The target is a bacterial DUF6504 domain-containing protein.

Target sequence: MITEIDEPIKVGAVFGADCIGGKKIKPVWFAWKGRQYRIKEVTYTWTNKEGRAVIYYFSVTDSQNLYEIAYNTETMVWRLMAVEVEG

Starting binder: NVRVRVLEIAKTFVELEIIYRDDLPIFYVRVYKNDNLAVELSSNDDDDISDEIYIDVFNIAMDYVEERRLHDQ

The two are predicted to dock like this:
């Protein structure tokens, strides 16, 4: 079941690392509704452009659910876009 | 044993230099007013840094900024 959220969240992320695969942004955890979620794996990434803004999207898992989070490079705001609950 | 130094207090963030362990790169952490955290390392040798270390560094940075009210400067 996929639930659309679209809310601002707090994220701790690594920026600018010259890691294998050329990753520039690695989210490590996020906080939503007073809970902290440790990201066990980034399963998919993609980008989109909205006007001048590049938006980085991440599908992440905490081993319970899948979360879609997004980073707007213009505003420097992270948002939780959706949650997919897995049985 | 952890050493923290303020590098910059800006309008929207505070930047800290954190020396977490002598065998690791230096962590340059920005603590944003919206509570987002960004970190960069002093070198490219980041393959050995666990997510647990990043989380610990982020907590140190948040606590440091909060205890000293650096966003209110």

All structures and binding effects here are computed estimates, untested by experiment.

The first candidate is A38R/F58L. Binder A38 rests against target F15, while F58, on the binder's helix, covers target G12, A13, V28 and W29. Does predicted binding drop? Yes, it drops, and no reliable complex emerges. Arginine may crowd F15, or leucine may cover less surface, but their effects can't be separated. The starting design remains the reference, the best so far.

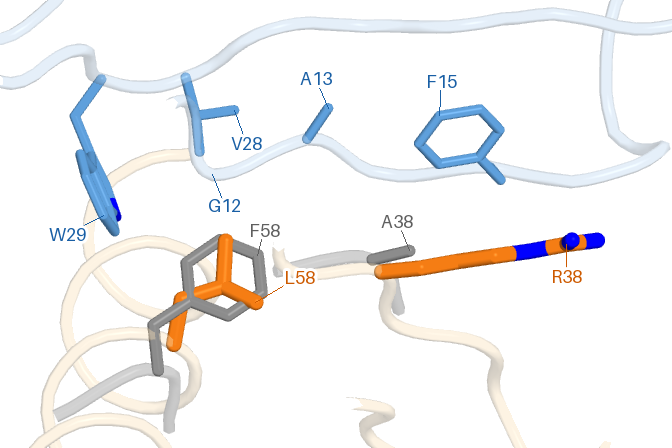
A38R and F58L near target G12, A13, F15, V28 and W29, with old side chains gray, new ones orange and target residues blue. Here and below, any dashes link polar atoms that lie close in one sampled model; the text counts only contacts that most of the models share.

Binder N36, on the fourth strand, hydrogen-bonds to the backbone of target V11 and M76. Is modeled binding diminished by N36V? Yes, it is diminished, and the binder's placement becomes uncertain. Valine's side chain cannot form hydrogen bonds, so it probably suits this polar spot poorly.

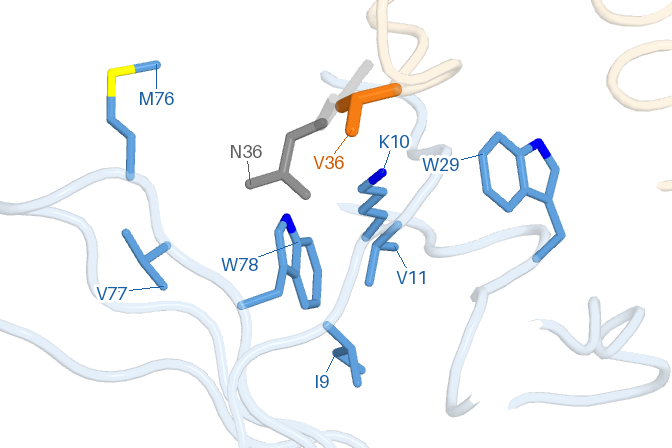
N36V among target K10, V11, M76 and W78.

Binder L37 pairs its backbone with target V11 and A13 and touches W29, part of the patch beneath binder F58. Is L37R/F58D a good idea? A bad one: predicted binding falls, with no convincing bound arrangement. Both mutations put charges on a largely nonpolar surface, where shedding water is likely costly.

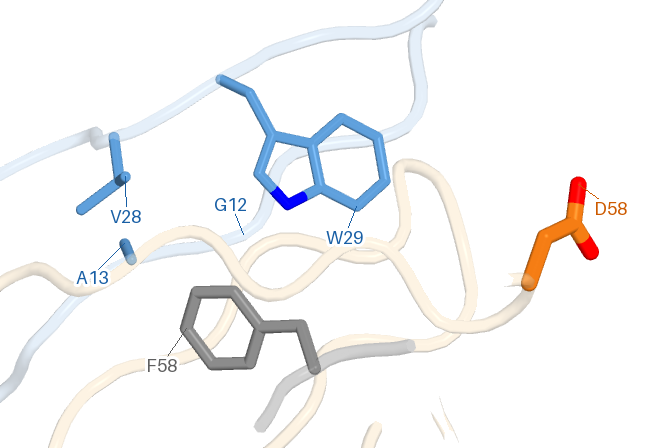
F58D overlaid on the reference pose, beside target G12, A13, V28 and W29.

Y32K/N36D replaces a third-strand tyrosine lying against target M76 and the asparagine bonded to target V11 and M76. What does it do to predicted affinity? It leaves it about unchanged, and the reference stays. The binder shifts, its K32 only grazes M76, and its D36 has no steady partner. A salt bridge to target K10 and backbone bonds to V11 and A13 also vanish. The contacts don't explain why these losses are tolerated.

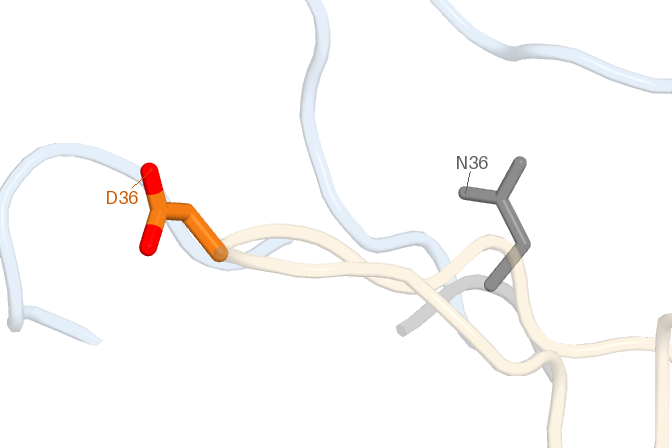
N36D, with the old binder overlaid on the new pose.

L37V/Y54F shortens the strand residue touching target W29 and removes a hydroxyl from the helix residue touching target V14 and V28. Does computed binding drop? No, it holds about steady, and neither mutation is kept. Binder V37 loses W29 and F54 loses V28, but the backbone bonds to target V11 and A13 survive, which may matter more.

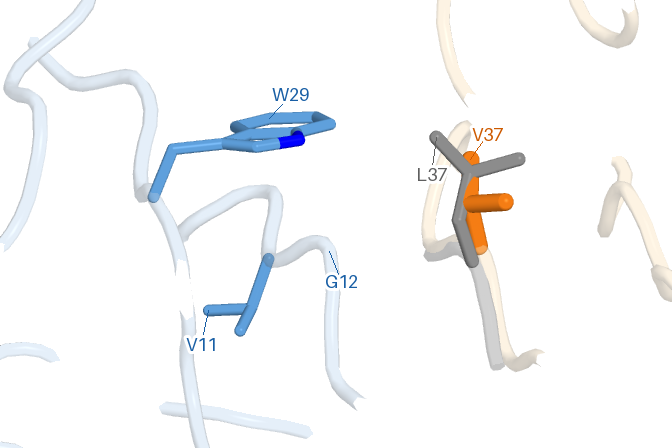
L37V beside target V11, G12 and W29.

Binder N44 sits in a loop and just brushes target D18. Is binding expected to weaken with N44K? No, it is essentially undiminished, and the reference is unchanged. The lysine finds no lasting partner despite the nearby acid, perhaps because it stays in water.

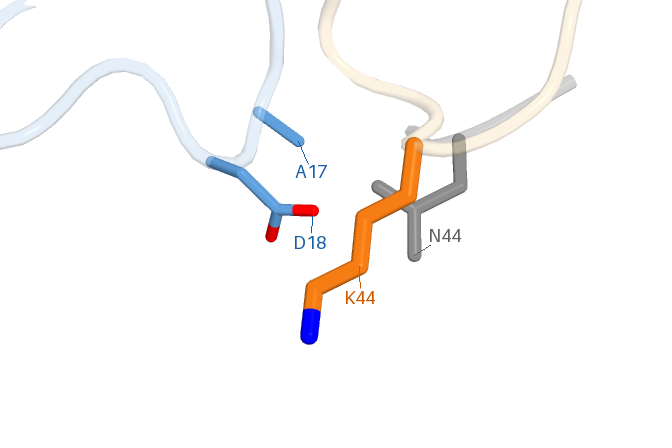
N44K near target A17 and D18.

A38L/F58W enlarges the binder residues facing target F15 and the patch around target V28 and W29. Is the extra bulk a good idea? Not here: predicted binding drops, and the complex can't be modeled with confidence. One or both sites may lack room for the new shape.

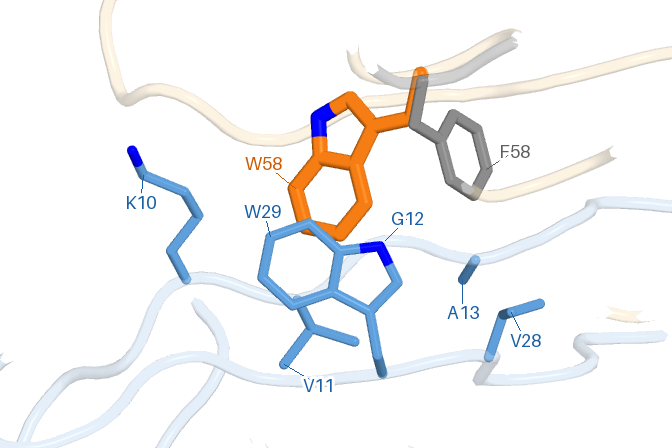
F58W beside target G12, A13, V28 and W29.

Binder D35, on the fourth strand, forms a salt bridge with target K10, and nearby L37 touches target W29. What does D35G/L37V do to predicted affinity? It raises it greatly, and this candidate becomes the reference. Binder G35 only skims K10 and W29, while V37 keeps the backbone bonds and the W29 contact. Elsewhere, binder V39 and Y54 lose their packing on target V14 and V28, respectively. The contacts alone don't explain the gain, though glycine's flexibility may let the strand settle with less strain.

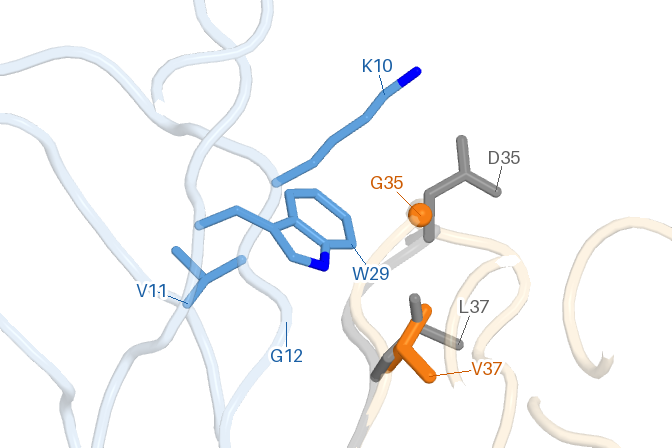
D35G and L37V alongside target K10, V11, G12 and W29.

G35N puts a side chain back where glycine skims target K10 and W29. Does modeled binding drop? Yes, sharply. The asparagine leans on K10, the binder shifts, and its V37 and E40 come away from target W29 and F15. This single change suggests that glycine itself matters, and that a side chain here disturbs how the strand sits.

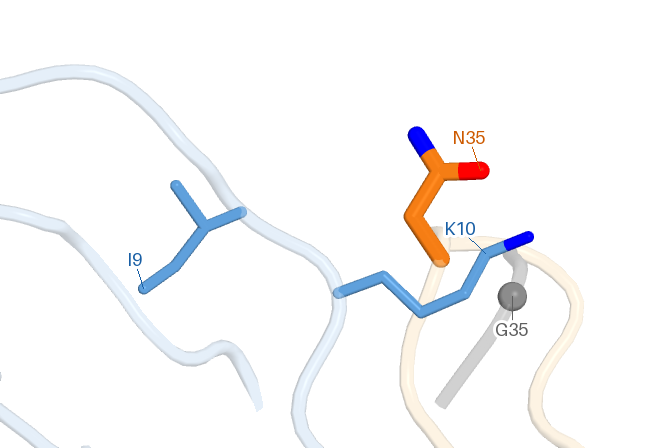
G35N next to target I9 and K10.

Binder N36 bonds to target V11 and M76, while V37 pairs with the target strand and touches its W29. Is predicted binding diminished by N36Q/V37Y? Yes, severely, and no dependable pose remains. Glutamine may overshoot the hydrogen-bond partners, or tyrosine may crowd W29.

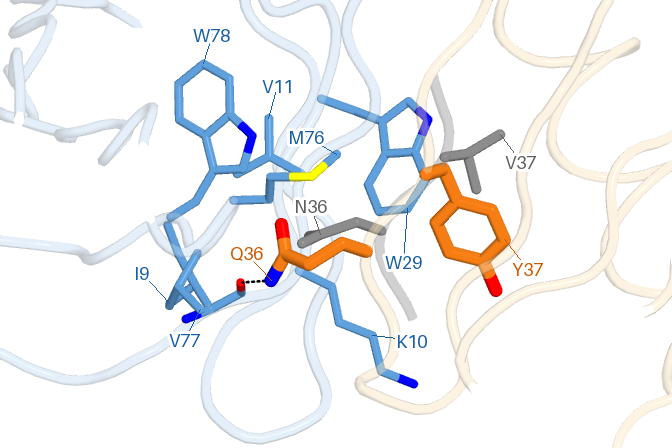
N36Q and V37Y among target V11, W29, M76 and W78.

D51, on the binder's helix, forms a salt bridge with target K26. Is D51L a good idea or a bad one? A bad one, with a large fall in predicted binding. Leucine gives up the bridge and makes only glancing contact with target V28 and I39. Binder I55 now reaches target W29, but that apparently can't replace the charge pair.

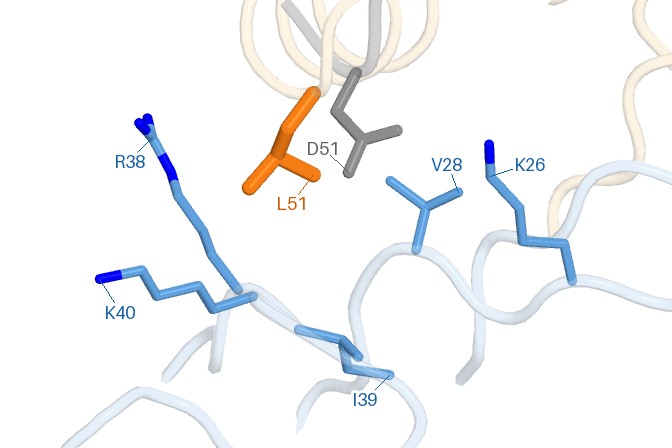
D51L near target K26, V28 and I39.

Binder D46 lies in a loop, with no consistent hold on the target. What does D46I do to computed affinity? It raises it, so I46 joins G35 and V37 in the reference. Isoleucine nestles against target V14 and K24. Binder V39 and L41 also close onto V14, and L41 gains a backbone bond to target F15. A small hydrophobic cluster seems to secure this end of the strand.

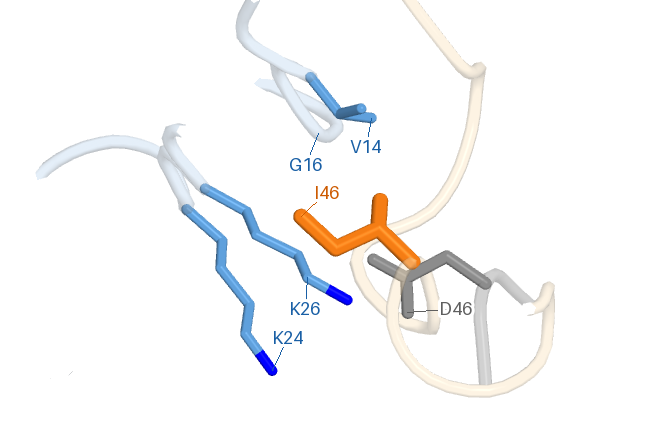
D46I beside target V14, G16, K24 and K26.

Binder E40 now scarcely meets target F15, while L41 touches target V14 and bonds to the F15 backbone. Does predicted binding drop with E40P/L41M? Yes, it drops. Both positions keep their contacts, but binder S43 and N44 lose their hydrogen bonds to target A17, and N44 leaves target K24. Proline's rigidity may misdirect the following loop, though methionine could contribute too.

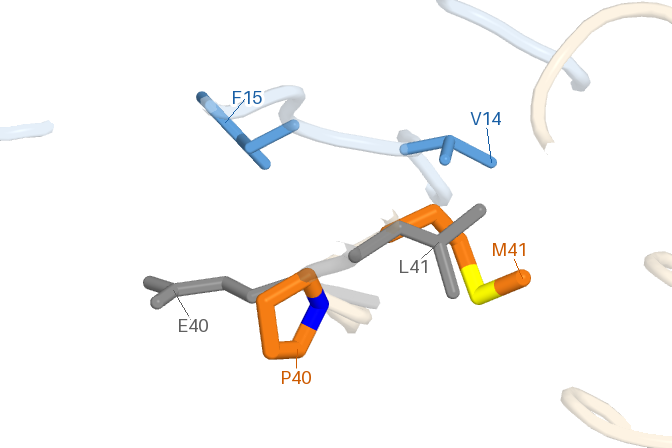
E40P and L41M by target V14 and F15.

I46N puts a polar residue of similar size where the binder's isoleucine meets target V14 and K24. Is modeled binding diminished? Yes, it is. Asparagine merely brushes target D18, binder V39 and L41 release V14, and L41 loses its bond to target F15. This suggests that the earlier gain needed nonpolar packing, beyond simply removing aspartate's charge.

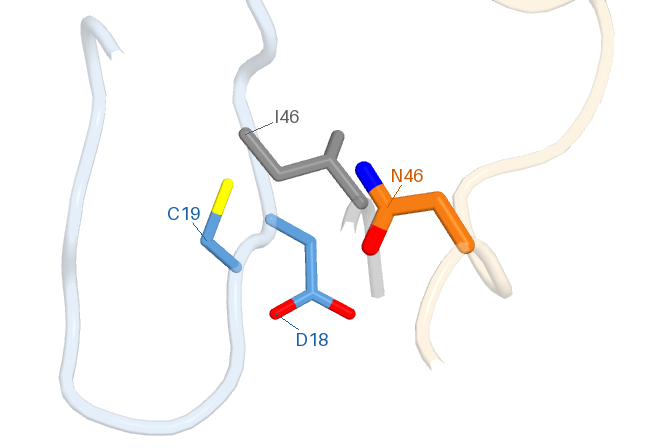
I46N near target D18 and C19, with the old binder overlaid on the new pose.

Binder G35 lightly touches target K10 and W29, and loop residue S43 shares a backbone bond with target A17. Is G35D/S43F a good idea? No, predicted binding falls steeply. The K10 salt bridge returns, but binder V37 loses W29, F43 has no stable contact, and N44 lets go of target A17 and K24. The loss at W29 echoes G35N, although either mutation could drive the decline.

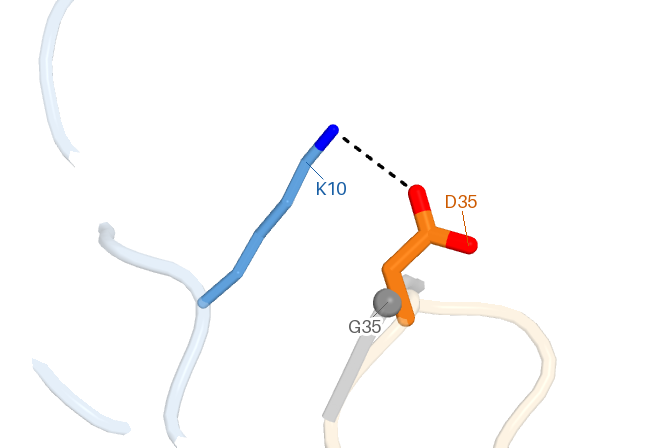
G35D next to target K10.

Binder A38 sets its small methyl group against target F15. What does A38F do to expected affinity? It lowers it. The ring reaches target F15, Y71, M76 and W78, but binder L41 slips off target V14, and S43 and N44 lose their bonds to target A17. The bulk probably levers the far end of the strand away.

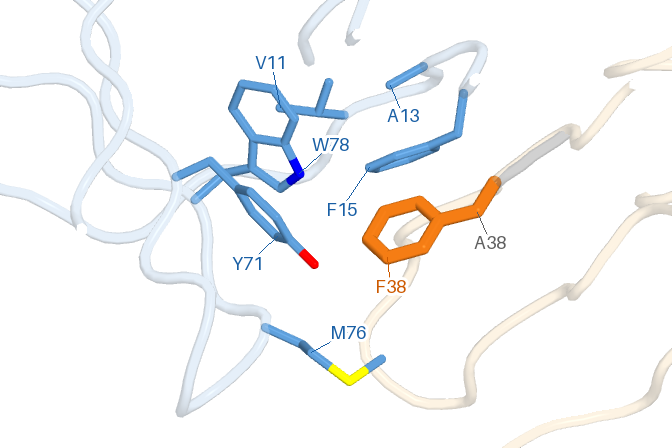
A38F among target F15, Y71, M76 and W78.

The best design overall carries D35G/L37V/D46I and is predicted to bind far better than the start: NVRVRVLEIAKTFVELEIIYRDDLPIFYVRVYKNGNVAVELSSNDIDDISDEIYIDVFNIAMDYVEERRLHDQ

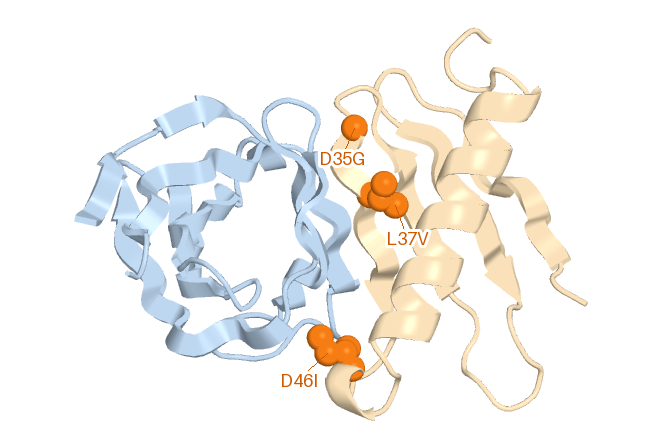
The final complex, with the target pale blue, the binder pale orange and side chains that differ from the start as orange spheres.

The predictions favor a binder whose fourth strand pairs with target V11, A13 and F15 through the backbone of positions 37, 39 and 41, with S43 and N44 continuing to target A17. That strand does best with glycine at 35, a short polar residue such as asparagine at 36, a compact nonpolar one at 37 and alanine at 38. In the binder's loop, a hydrophobic residue at 46 joins V39 and L41 around target V14, while D47 pairs with target K24 and K26.

On the binder's helix, the favored design keeps an acid at 51 for target K26, and uses Y54, I55, F58 and M62 to cover target V14, V28 and W29. Every candidate replacing F58 fares worse, though each carries a second mutation. The predictions argue against a side chain at 35, bulk at 38 and, less certainly, proline in the strand or charges on the nonpolar patch. New local contacts are a poor trade when they loosen the backbone bonds to target A17.